# Mutating an antibody Fv against a Massilia PilZ domain-containing protein

The target was a PilZ domain-containing protein from Massilia: MTVEQRNSLRRVIKTKALLALDGRGTDSGRTTDVGMDGLGINFPDPVDAGRPGYVRFTVLMEGQPSVVTARVKTQYCIFSQGEFKVGLQFMDLDQSASVVISRYLR

The starting Fv, numbered sequentially along each chain: VH: EVQLQQSGAELVKPGASVKLSCKASGYNFNKGAFHWVKQRPGRGLEWIGRIWPAYDYAKYNEKFKSKATLTVDKPSSTAYMQLSSLTSEDSAVYYCARELQFGSSRLEYWGQGTTLTVSS VL: QAVVTQESALTTSPGETVTLTCRSSTGAVTTSHYANWVQEKPDHLFTGLIGGTSNRLPGVPARFSGSLIGNKAALTITGAQTEDEAIYFCALGTGGYLVFGGGTKLTVL

Predicted complex (target, then binder):
Amino acid sequence: MTVEQRNSLRRVIKTKALLALDGRGTDSGRTTDVGMDGLGINFPDPVDAGRPGYVRFTVLMEGQPSVVTARVKTQYCIFSQGEFKVGLQFMDLDQSASVVISRYLR
Amino acid sequence: EVQLQQSGAELVKPGASVKLSCKASGYNFNKGAFHWVKQRPGRGLEWIGRIWPAYDYAKYNEKFKSKATLTVDKPSSTAYMQLSSLTSEDSAVYYCARELQFGSSRLEYWGQGTTLTVSS
Amino acid sequence: QAVVTQESALTTSPGETVTLTCRSSTGAVTTSHYANWVQEKPDHLFTGLIGGTSNRLPGVPARFSGSLIGNKAALTITGAQTEDEAIYFCALGTGGYLVFGGGTKLTVL
């Protein structure tokens, strides 16, 4: 299992995220990094690659929280240091989510 | 097709250790997880823990962290559970159960169980 | 730690619809609990029925369905058959851990 080569700038983000993969329930995890193309999340359990779903997480900028909800697809799942790092690809960012993430990456 | 064959009954003395086995066939051993479950009469089922063969990584019910050790042997497609410092409280039937897909939490296939008797 | 509670016993008749429930001491059961339903028949024969709240496992008859009803997970048998007489366990997951309920003995008269 290898980490996919990223197409955009990534910035560390450490916040709680909720992941709702199609055909499962809602899983809670911690974000690791975000870019315009995707989001990294740590989970206590593994997931399959290629699974579509939705993610909800908070971006904190200058003390002001913004909630992002986006459609995603799982790309990879890597085990490291007792946790599973899951890579999510954003399938469709709406305008508000795109603006929030773009500002955070600045 | 998917079959889980567990090792035979065990009679052991208090203080000893025992290693129970669960041999899998009919699917990719590295997919999903193995679960271990304890059944005592009148006590229902207790989840002991799970191991993901692909990651050689186990999670345990807190009650069993100092009692049970889960391992796998990929070449033989076998999952193991070692129980240590045995007491009469460990006398039970132990099952392995198979979760075939990551994150499904579906206990699809079960072994026939192994009876453990701890007797002085 | 969570306690998972099921009816101790239920009685139904062939052709009737029966619903078994599964409750958590920590609050409402949600899809994040990944409710599992497992059938135990005589001689310790265990068969998985439902996983992930509502996903029927391969080979399981269509009369078995899983759902959330109010604050509980539910297993519904629509048109019970005499062969459905068994003990039914639910398991609820949290944070990668599972807890089993006490089991419901279903009698089909």
């Amino acid at each position: 299992m290898t980490v996919e080569q990223r197409n955009s700038l990534r910035r560390v983000i450490k916040t709680k995220a909720l992941l709702a993969l199609d055909g499962r329930g809602t899983d809670s995890g911690r974000t690791t990094d975000v870019g315009m193309d995707g989001l990294g999340i740590n989970f206590p359990d593994p997931v399959d690659a290629g699974r579509p779903g939705y993610v909800r997480f908070t971006v904190l900028m200058e003390g002001q929280p913004s909630v992002v909800t986006a459609r995603v697809k799982t790309q990879y799942c890597i085990f490291s240091q007792g946790e599973f790092k899951v890579g999510l690809q954003f399938m469709d960012l709406d305008q508000s989510a795109s603006v929030v993430i773009s500002r955070y990456l600045r | 097709e998917v079959q889980l064959q567990q090792s035979g009954a065990e009679l052991v003395k208090p203080g000893a250790s025992v290693k129970l086995s669960c041999k899998a066939s009919g699917y990719n051993f590295n997919k999903g997880a193995f679960h271990w479950v304890k059944q005592r009469p009148g006590r229902g089922l207790e989840w002991i823990g799970r191991i993901w063969p692909a990651y050689d990584y186990a999670k345990y019910n807190e009650k069993f962290k100092s009692k049970a050790t889960l391992t796998v042997d990929k070449p033989s497609s076998t999952a193991y559970m070692q129980l240590s410092s045995l007491t009469s409280e460990d006398s039970a039937v132990y099952y392995c159960a198979r979760e075939l897909q990551f994150g499904s939490s579906r206990l699809e296939y079960w072994g026939q169980g192994t009876t453990l008797t701890v007797s002085s | 730690q969570a306690v998972v509670t099921q009816e101790s016993a239920l009685t139904t008749s062939p052709g009737e619809t029966v619903t078994l429930t599964c409750r958590s001491s920590t609050g409402a059961v949600t899809t994040s609990h990944y409710a599992n339903w497992v059938q135990e028949k005589p001689d310790h024969l265990f068969t998985g029925l439902i996983g992930g709240t509502s996903n029927r496992l391969p080979g399981v008859p269509a009369r078995f369905s899983g759902s959330l009803i109010g604050n509980k997970a539910a297993l519904t048998i629509t048109g019970a058959q005499t062969e459905d007489e068994a003990i039914y366990f639910c398991a609820l997951g949290t944070g990668g851990y599972l807890v089993f309920g006490g089991g419901t003995k279903l009698t089909v008269l």

All structures and changes in binding described here were predicted, not measured.

## Round 1: heavy Tyr57 to Met

Heavy Tyr57 to Met was predicted to bind worse. In CDR-H2, Tyr57 lay against the target's Phe79 and Phe84. Met reached both, but a flexible chain may suit these rings less well than another ring does. Heavy Trp52 also lost contact with target Asp45. The starting design remained the baseline.

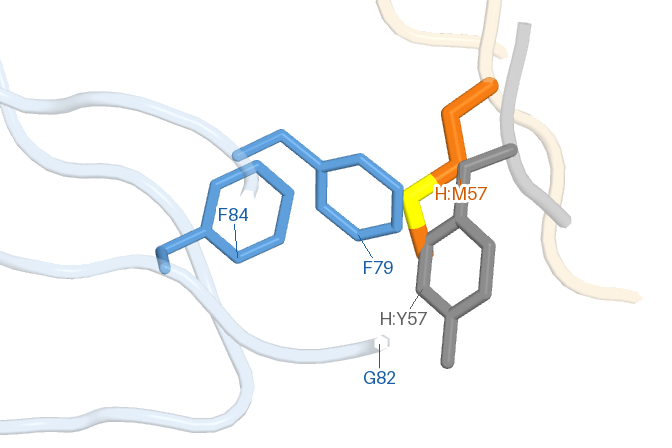
Heavy Tyr57 (gray) to Met (orange), with target Phe79, Gly82 and Phe84 in blue. Here and below, any dashes link polar atoms that lie close in one sampled model; the text follows the consensus of the predictions, so the two can differ.

## Round 2: heavy Gln101 to Asp

Changing heavy Gln101 to Asp was expected to enhance affinity. This CDR-H3 residue had only grazed target Asp48, and the mutation put like charges close together. However, heavy Arg106 gained a salt bridge to target Asp45, which may have outweighed both that repulsion and heavy Trp52's lost contact with Asp45. This became the baseline.

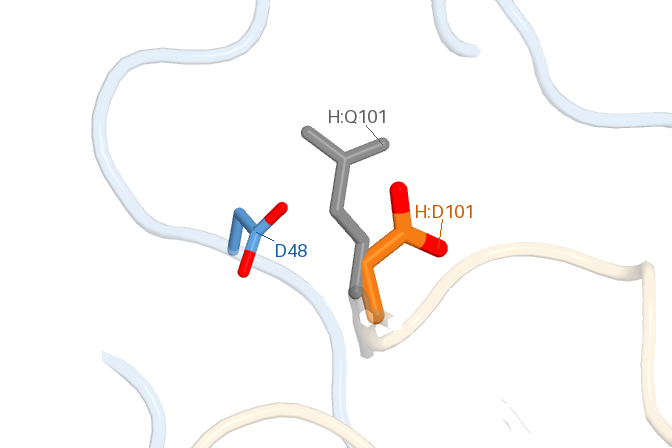
Heavy Gln101 to Asp, with target Asp48.

## Round 3: heavy Phe102 to Leu

Heavy Phe102 to Leu was predicted to be neutral. Leu kept the contacts with target Pro46 and Val47, suggesting that these nonpolar residues did not require an aromatic partner. It lost the contact with Asp48 and a backbone hydrogen bond to Arg24, but a new salt bridge between heavy Asp101 and target Arg51 may have compensated. Phe102 stayed.

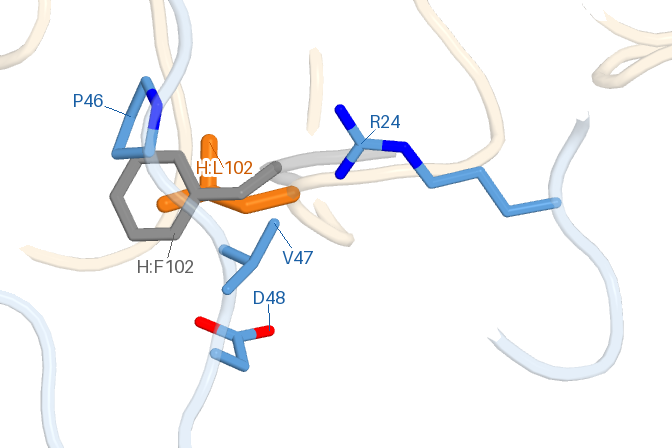
Heavy Phe102 to Leu, with target Arg24, Pro46, Val47 and Asp48.

## Round 4: heavy Lys59 to Val, Gly103 to Gln and Arg106 to Lys

Together, heavy Lys59 to Val, Gly103 to Gln and Arg106 to Lys were expected to reduce affinity. Val could not replace Lys59's hydrogen bond to the backbone of target Pro44, and Gln103 found no lasting partner. Lys106 preserved the salt bridge to target Asp45, but heavy Phe102 lost its bond to Arg24. All three were dropped.

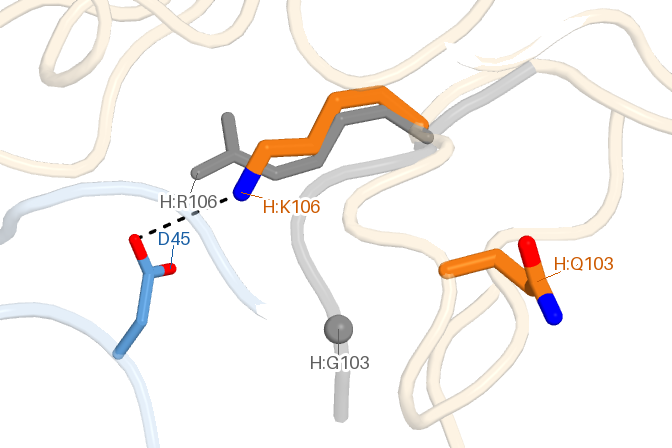
Heavy Gly103 to Gln and Arg106 to Lys near target Asp45, with the old binder laid onto the new pose.

## Round 5: heavy Tyr57 to Met, light Thr31 to Ser and Ser32 to Asn

The variant combining heavy Tyr57 to Met with light Thr31 to Ser and Ser32 to Asn was predicted to bind worse. Both CDR-L1 positions lost their hydrogen bonds to the backbone of target Thr26, while Met57 kept Phe79 but lost Gly82. Met57 had already fared worse alone, so the light mutations' share was unclear. The baseline held.

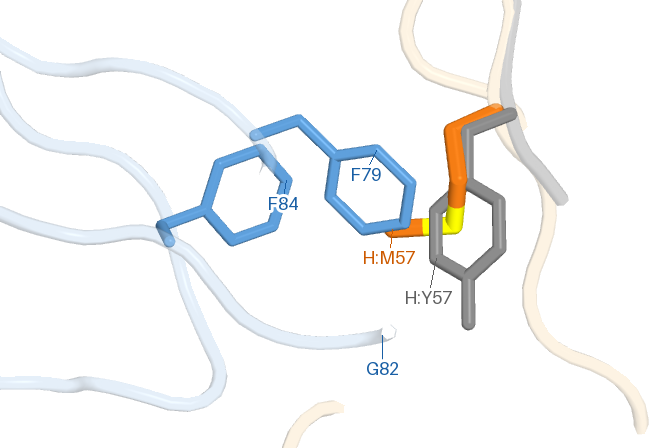
Heavy Tyr57 to Met, with target Phe79, Gly82 and Phe84.

## Round 6: light Tyr34 to His

Light Tyr34 to His was expected to leave affinity about the same. The smaller ring kept the hydrogen bond to target Asp27, added one to the Thr26 backbone and rested against Gly25. Losses elsewhere may have canceled the gains: heavy Arg106 let go of target Asp45, and light Thr31 of Thr26. The mutation was not kept.

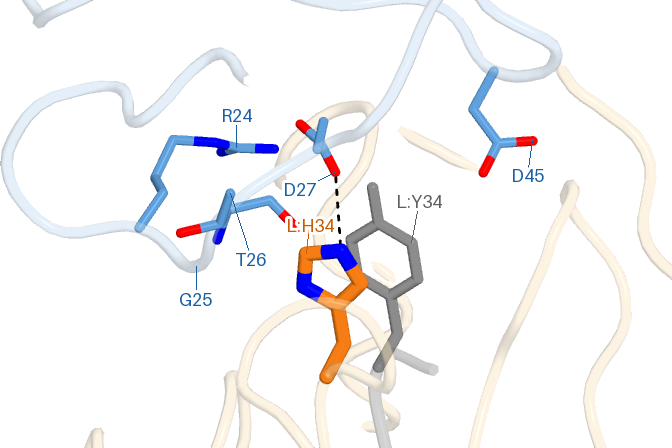
Light Tyr34 to His, with target Arg24, Gly25, Thr26, Asp27 and Asp45.

## Round 7: heavy Lys59 to Asn, light Ser32 to Asp and Gly96 to Arg

With heavy Lys59 to Asn, light Ser32 to Asp and light Gly96 to Arg, the Fv was predicted to bind far worse. It could not be placed reliably on the target, leaving the cause uncertain. Lys59 and Ser32 had bonded to the backbones of target Pro44 and Thr26, and Arg may have been too bulky where Gly96 skirted Pro44 and Asp45. None was retained.

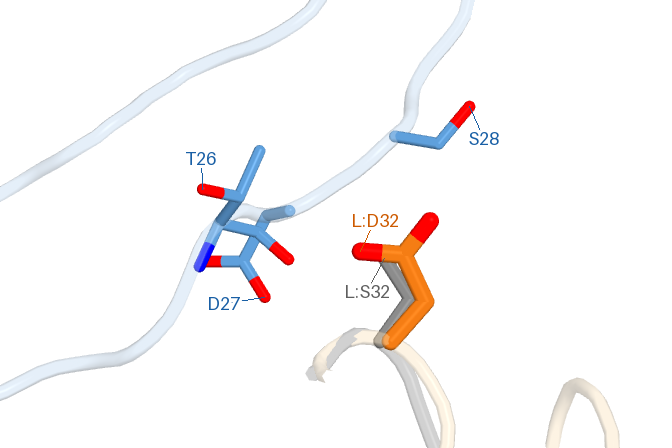
Light Ser32 to Asp near target Thr26, Asp27 and Ser28, with the variant laid onto the baseline's pose.

## Round 8: light Tyr34 to Gln, Gly95 to Phe and Gly96 to Trp

Light Tyr34 to Gln, Gly95 to Phe and Gly96 to Trp were together expected to reduce affinity sharply. No dependable complex emerged. Large rings in place of the CDR-L3 glycines may have crowded target Pro44 and Asp45, though Tyr34's bond to Asp27 was also at stake. The baseline stood.

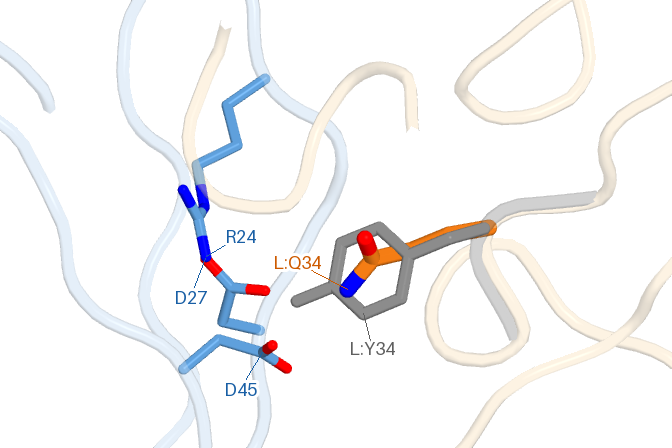
Light Tyr34 to Gln near target Arg24, Asp27 and Asp45, with the variant laid onto the baseline's pose.

## Round 9: heavy Tyr55 to Pro and light Thr31 to Leu

Pairing heavy Tyr55 to Pro with light Thr31 to Leu was predicted to be strongly deleterious. The binding mode became uncertain. Pro removed a ring that had covered target Pro46, Phe79 and Phe84, and Leu lacked a hydroxyl for bonding to the Thr26 backbone. Either could have mattered, and both were discarded.

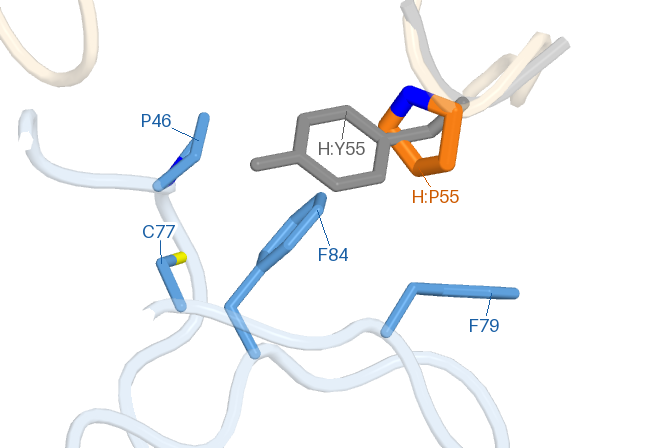
Heavy Tyr55 to Pro near target Pro46, Cys77, Phe79 and Phe84, with the variant laid onto the baseline's pose.

## Round 10: heavy Gly103 to Phe

Heavy Gly103 to Phe was predicted to bind worse. Gly had merely brushed target Arg24, whereas Phe reached Leu21, Arg24 and Val47, although heavy Trp52 lost Phe84. The added contacts did not explain the result. Since Gln here also belonged to a poorer variant, the loop may need glycine's small size or flexibility. Gly103 stayed.

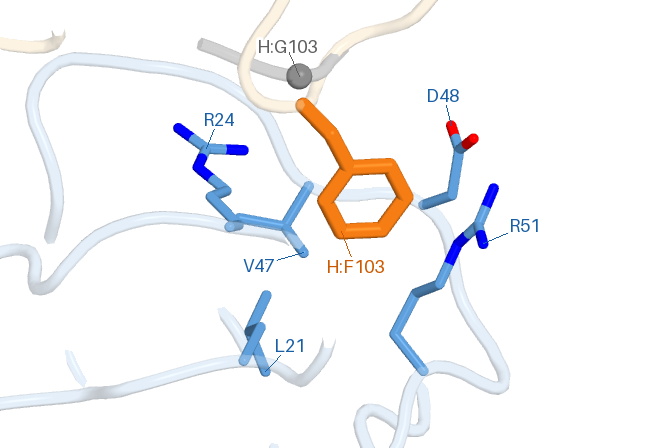
Heavy Gly103 to Phe, with target Leu21, Arg24, Val47, Asp48 and Arg51.

## Round 11: heavy Trp52 to Tyr, light Ser32 to Thr and Tyr34 to His

The combination of heavy Trp52 to Tyr, light Ser32 to Thr and light Tyr34 to His was expected to enhance affinity. Tyr52 kept target Pro46, gave up Phe84 and hydrogen-bonded to Asp45, whose salt bridge passed from heavy Arg106 to Lys59. Thr32 leaned on target Thr26 instead of bonding to it, and His34 repeated its round 6 contacts.

His34 alone had been neutral, so the gain probably involved the other mutations, but neither was isolated. All three entered the baseline.

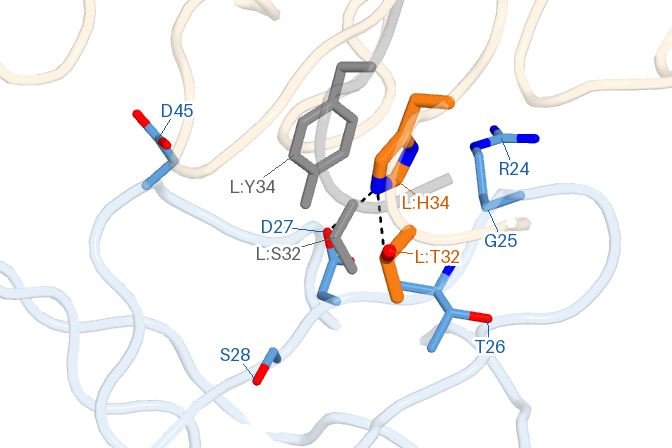
Light Tyr34 to His and Ser32 to Thr, with target Arg24 through Ser28 and Asp45.

## Round 12: heavy Phe102 to Tyr

Heavy Phe102 to Tyr was predicted to bind better. The ring still lay across target Pro46, Val47 and Asp48, while its backbone hydrogen bond moved from Asp48 to Arg24. Heavy Arg106 also no longer sat close to the like-charged Arg24. The added hydroxyl had no evident partner, so the benefit may have come from this loop adjustment. Tyr102 was carried forward.

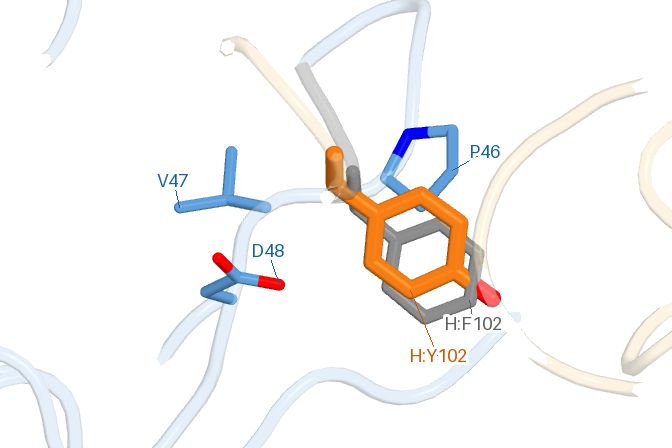
Heavy Phe102 to Tyr, with target Pro46, Val47 and Asp48.

## Round 13: heavy Tyr57 to Phe

Swapping heavy Tyr57 to Phe was predicted to be neutral. Contacts with target Phe79 and Phe84 survived. Set beside the Met result, this suggested that the ring mattered more than the hydroxyl. The baseline kept Tyr57.

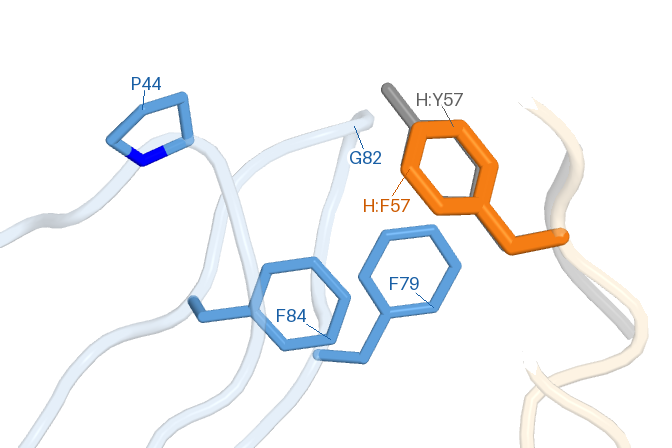
Heavy Tyr57 to Phe, with target Pro44, Phe79, Gly82 and Phe84.

## Round 14: heavy Tyr57 to Lys and Asp101 to His

Heavy Tyr57 to Lys with Asp101 to His was expected to reduce affinity. Lys57 touched target Phe79 but lost Phe84. His101 stayed against target Arg24 without the salt bridge Asp101 had by then formed, and heavy Tyr102 lost its bond to Arg24. Relieving the repulsion with Asp48 apparently did not make up for this. Neither mutation was adopted.

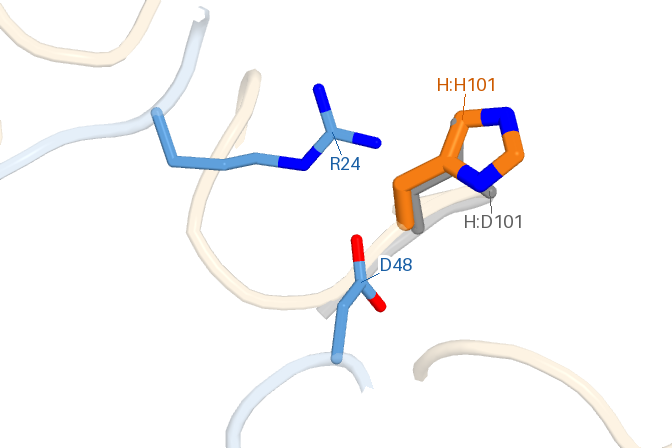
Heavy Asp101 to His, with target Arg24 and Asp48.

## Round 15: heavy Tyr52 to Leu and Tyr55 to Phe

The variant with heavy Tyr52 to Leu and Tyr55 to Phe was predicted to bind much worse. Its position on the target was unresolved. Leu removed both the ring beside target Pro46 and the hydroxyl that bonded to Asp45. Phe55 was the milder chemical change, but was never tried alone. Both tyrosines stayed.

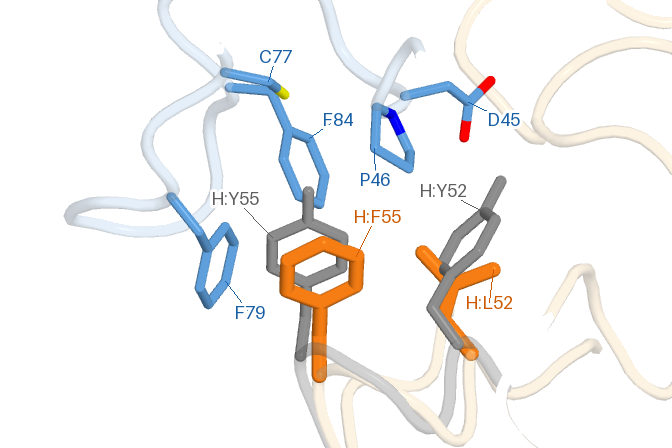
Heavy Tyr52 to Leu and Tyr55 to Phe, with target Asp45, Pro46, Cys77, Phe79 and Phe84.

## Round 16: heavy Tyr52 to Arg

Heavy Tyr52 to Arg was predicted to be strongly deleterious. Arg kept target Pro46 and formed a salt bridge to Asp45, as did heavy Arg106. However, heavy Lys59 lost its bonds to Pro44 and Asp45, and heavy Tyr57 traded Phe84 for Gly82. Extra positive charge seemed to disrupt the existing network, and the baseline was unchanged.

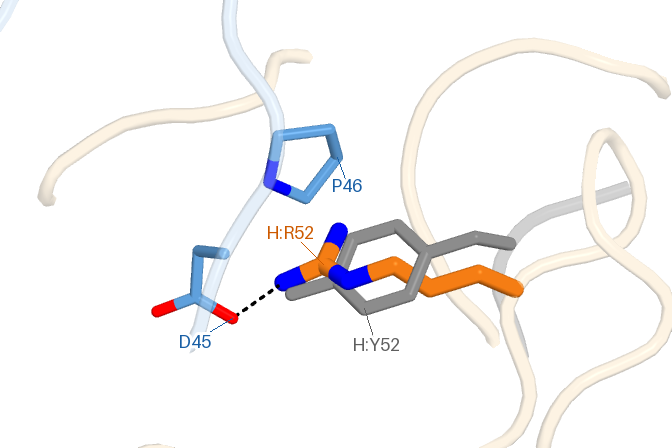
Heavy Tyr52 to Arg, with target Asp45 and Pro46.

## Round 17: heavy Ala54 to Lys and Tyr102 to Ile

Heavy Ala54 to Lys together with Tyr102 to Ile was expected to enhance affinity. Neither residue at 54 made lasting contact, and Ile102 preserved all of Tyr's contacts. Nearby, heavy Asp101 gained a salt bridge to target Arg51, and the heavy Gly103 backbone bonded to Arg24. CDR-H3 may have settled more favorably, though neither mutation could be credited alone. Both were kept.

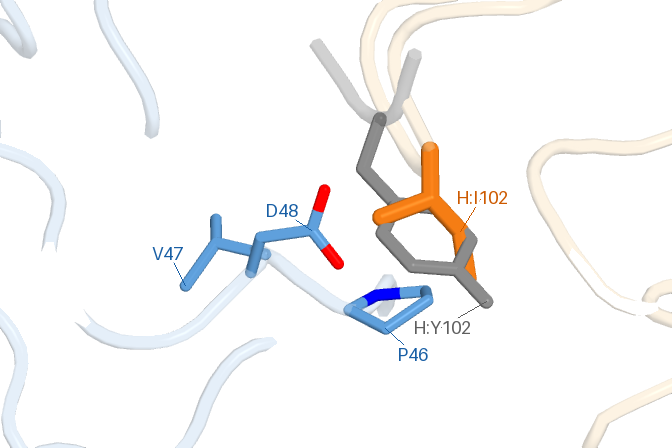
Heavy Tyr102 to Ile, with target Pro46, Val47 and Asp48.

## The final design

The round 17 design was the best overall, predicted to bind far better than the start and with a confidently modelled interface. It carried heavy Tyr52, Lys54, Asp101 and Ile102, and light Thr32 and His34.

Final sequence: VH: EVQLQQSGAELVKPGASVKLSCKASGYNFNKGAFHWVKQRPGRGLEWIGRIYPKYDYAKYNEKFKSKATLTVDKPSSTAYMQLSSLTSEDSAVYYCARELDIGSSRLEYWGQGTTLTVSS VL: QAVVTQESALTTSPGETVTLTCRSSTGAVTTTHHANWVQEKPDHLFTGLIGGTSNRLPGVPARFSGSLIGNKAALTITGAQTEDEAIYFCALGTGGYLVFGGGTKLTVL

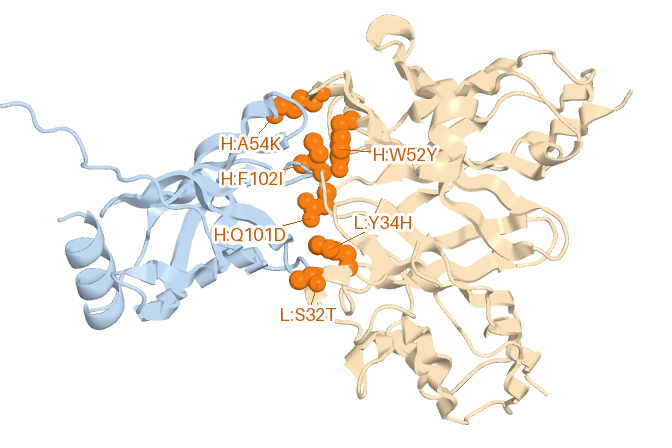
The final complex, with the target pale blue, the binder pale orange and side chains that differ from the start as orange spheres.

## What this target wants from a binder

The predictions favored aromatic rings at heavy 55 and 57 over the target's Pro46, Phe79 and Phe84, with Tyr or Phe serving equally at 57. Target Asp45 was best met by heavy Tyr52, flanked by heavy Arg50 and Lys59, the latter also bonding to the Pro44 backbone.

In CDR-H3, they favored Asp101 between target Arg24 and Arg51, despite nearby Asp48. Heavy 102 needed a sizable, largely nonpolar side chain over Pro46 and Val47, though not necessarily a ring, followed by Gly103. Along the target's Gly25 to Asp27 stretch, polar residues were preferred: light Thr31 and Thr32, with His or Tyr at 34.

The predictions argued against flexible chains at heavy 57, Arg at heavy 52 and bulk at heavy 103. Less certainly, because these changes only came in groups, they also disfavored replacing heavy Lys59 or putting large residues at light Gly95 and Gly96.